# An antibody Fv against a Bacillota lipoyl-binding domain

The surface covered by the binder was a patch of strands and loops, mixing charged and nonpolar side chains, on a lipoyl-binding domain-containing protein from Bacillota. Binding was never measured, and every structure and outcome here was computed.

Target: MEKKLLMPKLRPEMEKAVLCAWLKEVGDEIKSGEPVYEIETDKVVTQVESSYDGVLKSKLYEEGDTVDVLLPVALVEEKQEAV

Starting Fv: VH: EVQLQQSGAELVKPGASVKLSCKASGYTFTDYLMHWVKQRPGRGLEWIGRILGNGRYIKYNLKFKSKATLTVDKPSSTAYMQLSSLTSEDSAVYYCARREGGERLPKAYWGQGTTLTVSS VL: QAVVTQESALTTSPGETVTLTCRSSTGAVTEDNYRNWVQEKPRHLFTGLIGGTSNRAPGVPARFSGSLIGNKAALTITGAQTEDEAIYFCALRFGHEYVFGGGTKLTVL

Here is the predicted structure of the unmutated complex.
């Protein structure tokens, strides 16, 4: 199942941030809570963690891109739990 | 309104250097990547490189890494490209282009181009 | 070095659907190649049309759409108009570098 990792809105007034680094590559396995990319706001770098277990499917922006908050930044192919 | 105003045509001799400019207006210059593109007749477009308007995140096409140097001047919202050791192969029209914001949008804003002629 | 290949020229008529393609020498075009379509009209008038999956730039008519077809990027013009006569460039990203195709001259007769 495909899931989106978003540009987080870290503060009420935040409208955008720079994607400053990718910490994973397409095809890498990721675990919930694991950092996937870094963003920069006002010279503060913050790591963005995955909310999902799965595989990084796509990177939607390159390093140096400014991205509006709440837009998709990465696509994750989530592992489905057996139930 | 986003505008990219490029410097005027240049006529230079082989072996010289030239510095081309791209003045941006209508947006927060330091927040966006500026791309540079070369166009020669019959040879299409070539991507030269890009630089974030704050001077960081510089990347070059390997073909141009020893030819082009990208810089910015933040107070004037101006991007620069210096071309060194000019030859007739550097005669072209050069464009700056800025990416539209949001999801993976195309490079929607292009400068008008600067014609460079390298002639003895 | 990756090579991006496009049809050199295509001819269509007003009202017809035409598809321009964009092939990578390294293999199938994927989402990670950040497909970008650019239109050049006379006097070096460049306009970005489509980026990424199929996002149209602001002001681009809905008749322009981007897709992946048979391992290639595709630009489709549904109901071509005479003003669509132009040169269309595809750009694909490989790592951190962009490579343009040679451009397709579209003639609308």
């Amino acid at each position: 199942m495909e899931k989106k990792l978003l540009m987080p809105k870290l503060r009420p007034e935040m409208e955008k941030a720079v994607l400053c680094a990718w910490l994973k590559e397409v095809g890498d396995e990721i675990k919930s809570g694991e950092p996937v990319y870094e963003i920069e706001t006002d010279k503060v770098v913050t790591q963005v963690e995955s909310s999902y277990d799965g595989v990084l499917k796509s990177k939607l922006y390159e390093e140096g891109d400014t991205v509006d908050v709440l837009l998709p930044v990465a696509l994750v192919e989530e592992k489905q739990e057996a139930v | 309104e986003v505008q990219l105003q490029q410097s005027g045509a240049e006529l230079v001799k082989p072996g010289a250097s030239v510095k081309l400019s791209c003045k941006a207006s209508g947006y927060t210059f330091t927040d966006y990547l500026m791309h540079w593109v070369k166009q020669r007749p019959g040879r299409g477009l070539e991507w030269i490189g890009r630089i974030l308007g704050n001077g960081r995140y510089i990347k070059y096409n390997l073909k141009f890494k020893s030819k082009a140097t990208l810089t910015v001047d933040k107070p004037s919202s101006t991007a620069y490209m210096q071309l060194s050791s000019l030859t007739s192969e550097d005669s072209a029209v050069y464009y700056c282009a800025r990416r539209e914001g949001g999801e993976r949008l195309p490079k929607a804003y292009w400068g008008q181009g600067t014609t460079l002629t390298v002639s003895s | 070095q990756a090579v991006v290949t496009q049809e050199s020229a295509l001819t269509t008529s007003p009202g017809e659907t035409v598809t321009l393609t964009c092939r990578s020498s390294t293999g199938a075009v994927t989402e990670d190649n950040y497909r970008n379509w650019v239109q050049e009209k006379p006097r070096h008038l460049f306009t970005g049309l489509i980026g990424g999956t199929s996002n149209r730039a602001p002001g681009v008519p809905a008749r322009f759409s981007g897709s992946l077809i048979g391992n290639k990027a595709a630009l489709t013009i549904t109901g071509a108009q005479t003003e669509d006569e132009a040169i269309y460039f595809c750009a694909l990203r490989f790592g951190h570098e962009y490579v343009f195709g040679g451009g397709t001259k579209l003639t609308v007769l």

Numbering ran sequentially along each chain, not by an antibody scheme. Binder residues carry VH or VL; all others belong to the target. Each mutant was compared with the reference, the best design up to that point.

## CDR-H2

VH R56G was predicted to bind worse. Neither it nor the starting Fv had a reliable pose, so the effect of removing the arginine could not be traced to a contact.

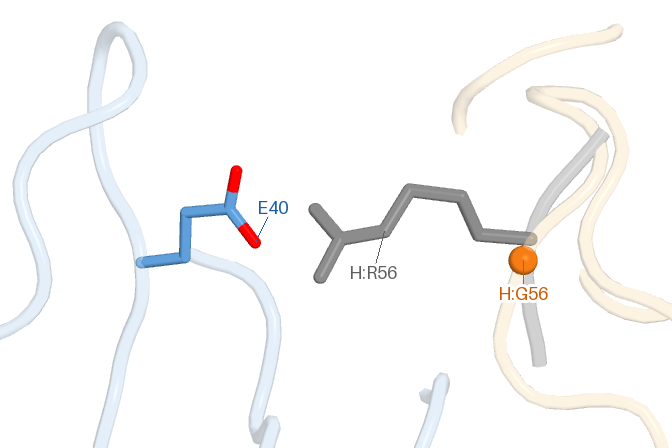
VH R56G near target E40, with the old side chain in gray, the new in orange and the target in blue. Throughout, dashed lines are the polar contacts of just the one model drawn; only those that persist from model to model count as bonds in the text.

VH Y57N was also disfavored by the calculation. A small polar amide replaced an aromatic ring, but the pose remained too uncertain to explain the result. The starting Fv stayed the reference.

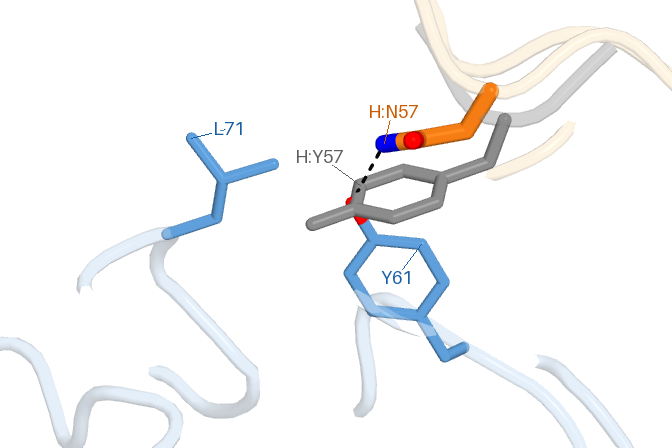
VH Y57N with target Y61 and L71, the old binder overlaid on the new pose.

## CDR-H3 and the loops beside it

VH G101K was predicted to bind better and became the reference. The model now settled on a pose, with the lysine forming a salt bridge to target D68. A positive charge plausibly suited this acidic surface.

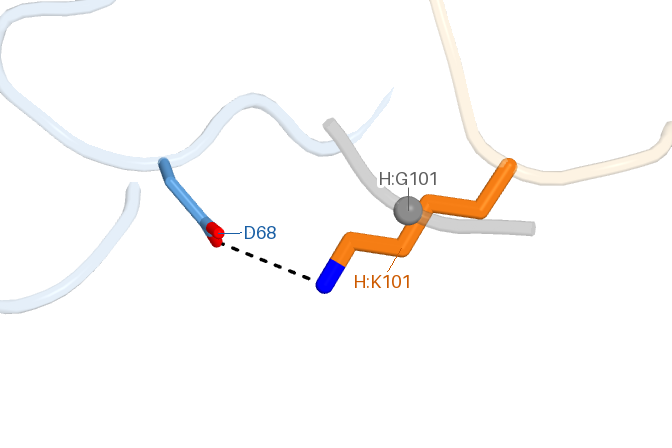
VH G101K beside target D68.

The calculation favored VH Y57F/E103Y/R104F, and all three swaps were kept. VH F57 gave up the tyrosine's hydrogen bond to target E40, but still lay against V18 and C20 and added packing on E40 and G64. VH Y103 extended the glutamate's contact with target L60 and Y61 to K59 and E62, and made a backbone-to-backbone hydrogen bond with L60. VH F104 touched L60, as the arginine had.

Nearby, VH K101 left target D68 for Y61 and the T66 backbone. The VH G102 backbone gained a hydrogen bond to target D65, while that of VH D31 lost one to T66. No single swap could be credited.

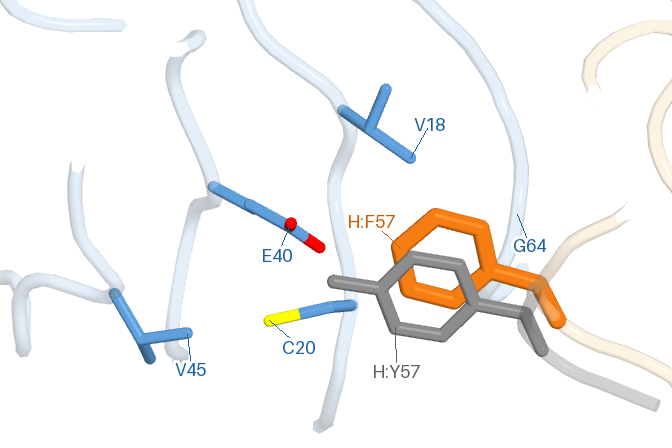
VH Y57F among target V18, C20, E40, V45 and G64.

VH K101Y was predicted to bind far worse. The lysine had rested on target Y61 and T66 and hydrogen-bonded to the T66 backbone; with tyrosine, no dependable pose emerged. The rigid ring may have been too bulky here.

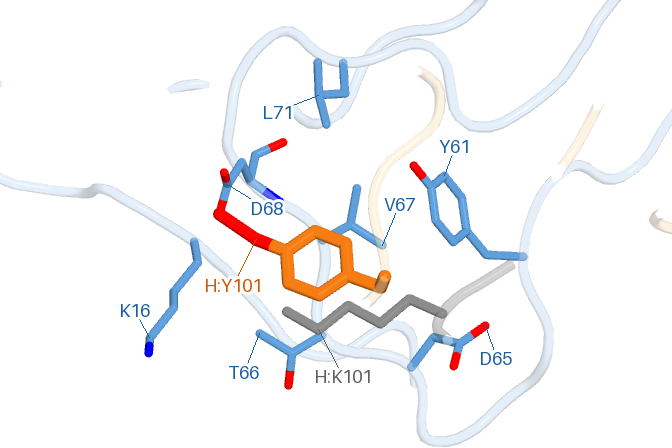
VH K101Y with target residues including Y61, D65, T66 and D68.

VH L105G was predicted to be helpful and was carried forward. Neither residue touched the target consistently, so the benefit was probably indirect, perhaps through loop shape. VL R93 gained a salt bridge to target E62, while VH F104 let go of L60 and VL D32 of V26.

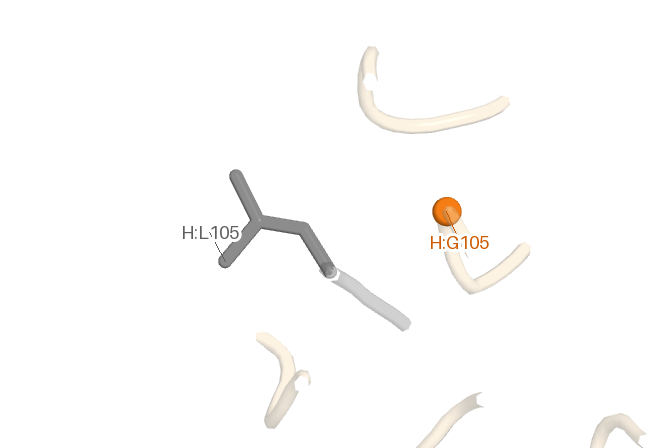
VH L105G, with no target residue close enough to draw.

## Around target V18 and C20

VH L52A/F57W was disfavored by the calculation. Alanine lost the leucine's contact with target V18, presumably being too short. Tryptophan kept V18 and C20 but traded E40 for G64. Either swap could have been responsible.

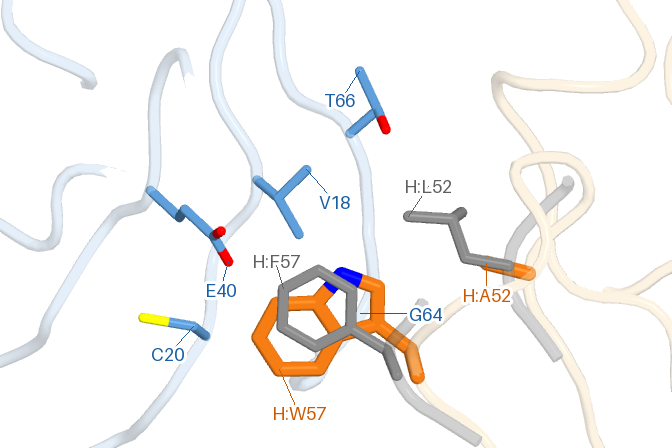
VH L52A/F57W with target V18, C20, E40, G64 and T66.

VH D31S/F57Y with VL H96Y was predicted to bind far worse, and its pose became unreliable. In the reference, VH D31 had paired with target K16 and touched T66, VH F57 had covered V18, C20 and E40, and VL H96 had grazed E63. Losing the salt bridge was one possible cause, though the swaps were not separated.

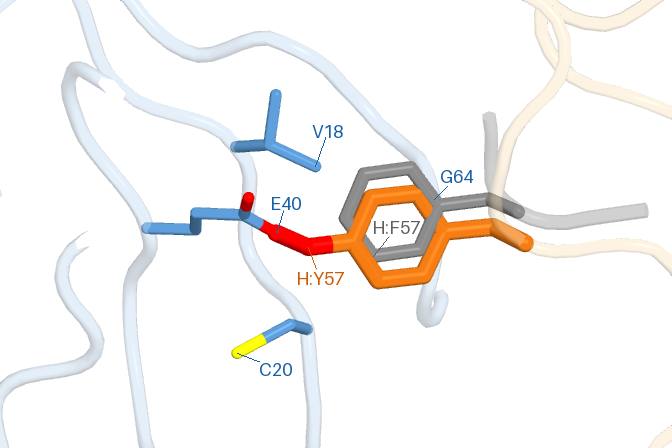
VH F57Y with target V18, C20, E40 and G64.

## CDR-H3 along target K59 to D65

VH G102Y was predicted to be harmful. The glycine's backbone hydrogen bond to target D65 disappeared, and the ring only brushed Y61. VH K101 lost target T66 and VH Y103 lost K59, although VH R50 gained a hydrogen bond to the E63 backbone. The loop may have needed glycine's small size or backbone freedom.

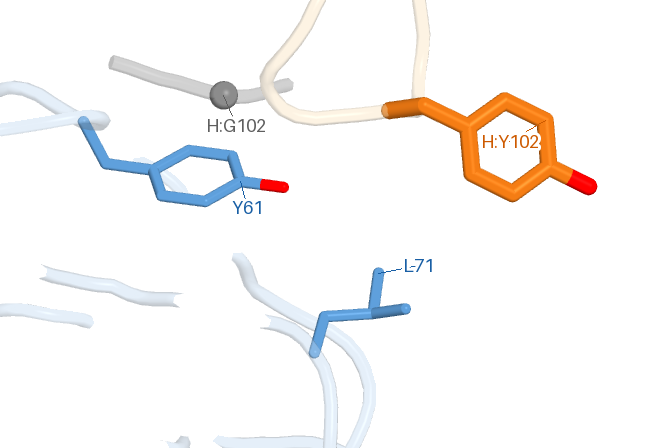
VH G102Y with target Y61 and L71, the old binder overlaid on the new pose.

VH G102F/Y103E with VL R93K was likewise predicted to bind worse. VH F102 packed against target Y61 but lacked the bond to D65. VH E103 only skimmed L60 and Y61, without the backbone pairing, and VL K93 failed to keep the salt bridge to E62. Gains elsewhere, including VH L33 against target E62, apparently did not compensate.

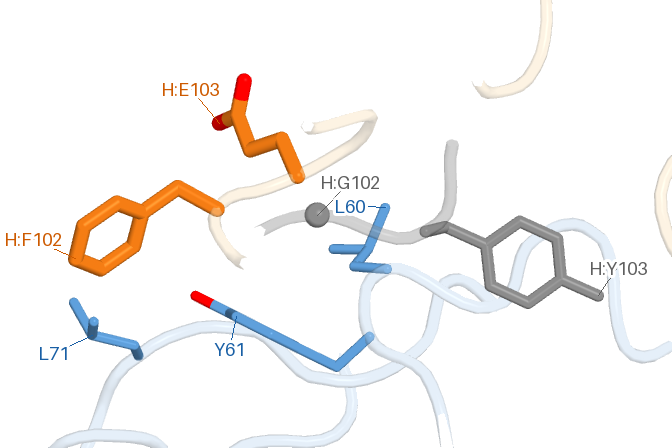
VH G102F/Y103E with target L60, Y61 and L71, the old binder overlaid on the new pose.

## CDR-H1 and CDR-H3

The calculation strongly disfavored VH T30V/D31Y/L33I. Valine lost the threonine's faint contact with target T66, and isoleucine sat on G64 as leucine had. VH Y31 still touched target T66 but replaced the salt bridge to K16 with a hydrogen bond and packing. The lost charge pair was a plausible cause, though not an isolated one.

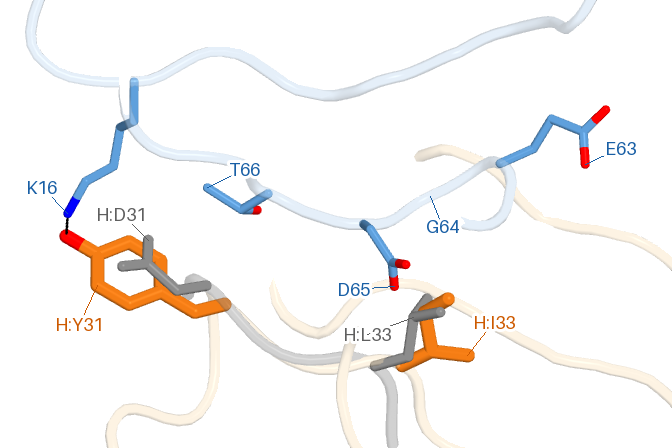
VH D31Y/L33I with target K16 and E63 to T66.

VH K107F was predicted to bind better and became the reference. Neither side chain made a lasting target contact. VH R50 gained a hydrogen bond to the target E63 backbone and VL R93 packed against E62, while VH R99 lost its E62 contact and D65 salt bridge. These mixed shifts did not clearly explain the gain.

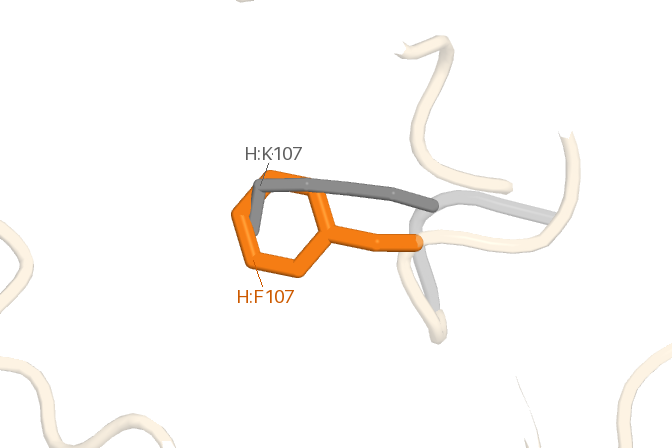
VH K107F, with no target residue near enough to show.

VH T30N/G102D was predicted to be very harmful. Asparagine lost the light touch on target T66. Aspartate lost the backbone bond to D65 and scarcely reached Y61. Beyond removing the glycine, it brought a negative charge toward an acidic stretch, which may have added to the cost.

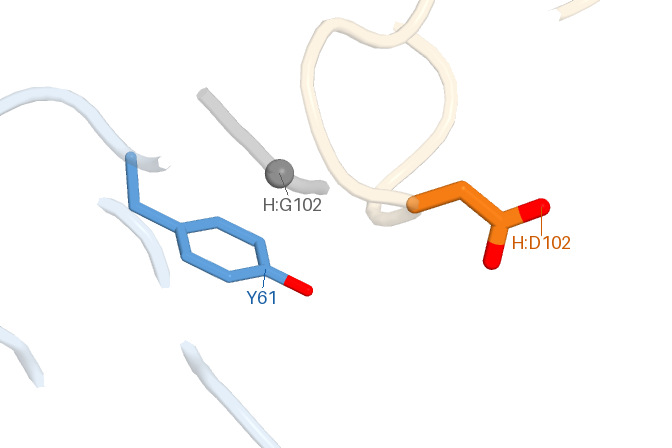
VH G102D with target Y61, the old binder overlaid on the new pose.

For VH L33Y, the prediction was far worse binding. Tyrosine exchanged the leucine's contact with target G64 for packing on E62 and a hydrogen bond to the E63 backbone. VH R50 switched from that backbone to a salt bridge with E62, and VH D31 lost both K16 and T66. The larger ring seemed to gain contacts at its neighbours' expense.

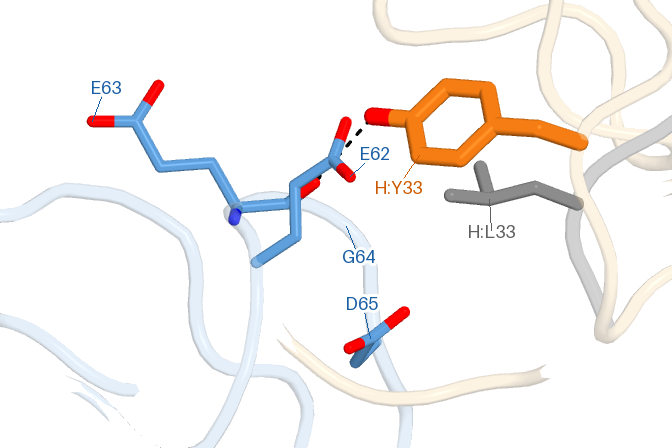
VH L33Y beside target E62 to D65.

VH T30S/K101I was favored by the calculation and adopted as the reference. Serine had no stable contact where threonine had grazed target T66. Isoleucine gave up the lysine's hold on T66, kept Y61 and added D65, while VL D32 regained V26. A positive charge was thus not required at VH 101, although the two swaps could not be judged separately.

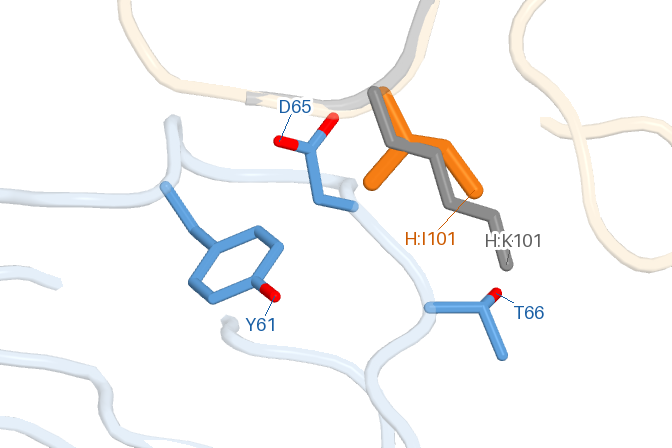
VH K101I with target Y61, D65 and T66.

VH L33M was predicted to bind worse. Methionine still touched target G64, but VH R50 lost its bond to the E63 backbone, and VL D32 left V26 and lay near the like-charged E25. Leucine's particular shape may have held the neighbouring loops in place better.

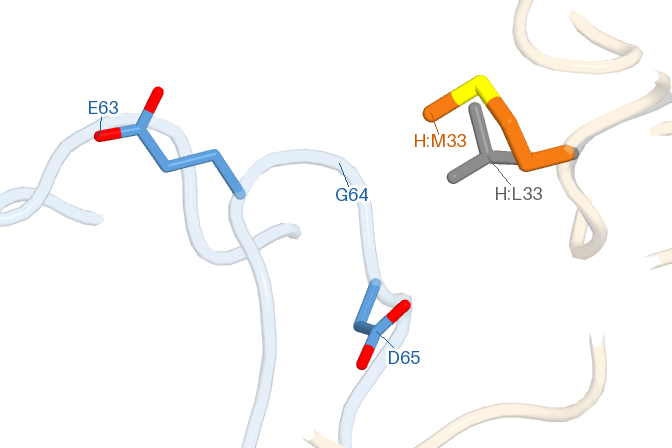
VH L33M beside target E63, G64 and D65.

VH R99F/G102H was heavily disfavored by the calculation and gave no trustworthy pose. In the reference, both positions had engaged target D65, VH R99 through a restored salt bridge and VH G102 through its backbone. Changing both probably left that carboxylate poorly partnered.

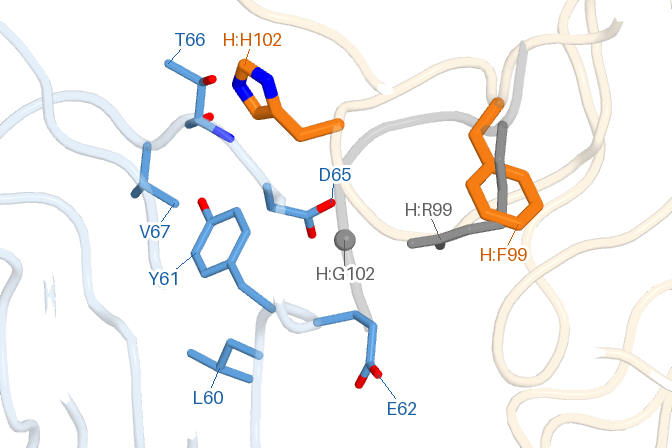
VH R99F/G102H with target L60 to E62 and D65 to V67, the mutant overlaid on the earlier pose.

## The whole interface

The best design carried VH T30S/Y57F/K101I/E103Y/R104F/L105G/K107F, with VL unchanged. It had a confidently modelled interface and was predicted to bind far better than the starting Fv.

Final Fv: VH: EVQLQQSGAELVKPGASVKLSCKASGYTFSDYLMHWVKQRPGRGLEWIGRILGNGRFIKYNLKFKSKATLTVDKPSSTAYMQLSSLTSEDSAVYYCARREIGYFGPFAYWGQGTTLTVSS VL: QAVVTQESALTTSPGETVTLTCRSSTGAVTEDNYRNWVQEKPRHLFTGLIGGTSNRAPGVPARFSGSLIGNKAALTITGAQTEDEAIYFCALRFGHEYVFGGGTKLTVL

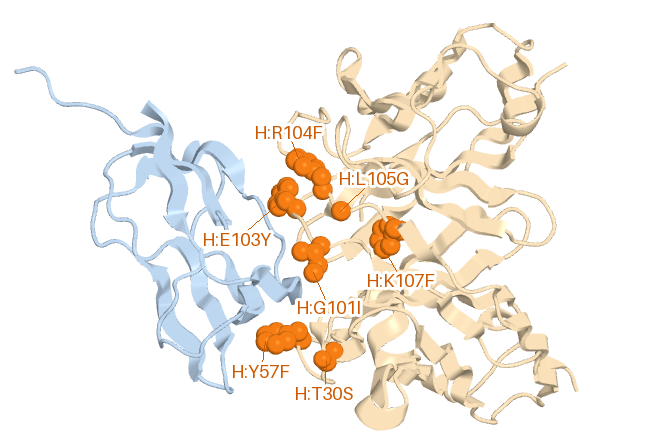
The final complex, with the target in pale blue, the binder in pale orange and side chains that differ from the start as orange spheres.

The predictions favored a binder that followed the target's K59 to T66 stretch closely. This meant an aromatic VH Y103 over K59, L60 and Y61, a nonpolar VH I101 against Y61, and glycine at VH 102 with its backbone bonded to D65. Leucine was preferred at VH 33, over target G64, and VH L52 and F57 supplied nonpolar cover around V18 and C20.

Complementary charges completed the modelled interface: VH D31 with target K16, VH R56 with E40, VH R99 with D65 and VL R93 with E62. VH R50 and VL H96 hydrogen-bonded to target E63. Away from direct contact, glycine at VH 105 and phenylalanine at VH 107 were also favored.

The calculation disfavored tyrosine at VH 101, tyrosine or methionine at VH 33, and every mutant that replaced VH G102 or D31, though most of those carried other swaps too.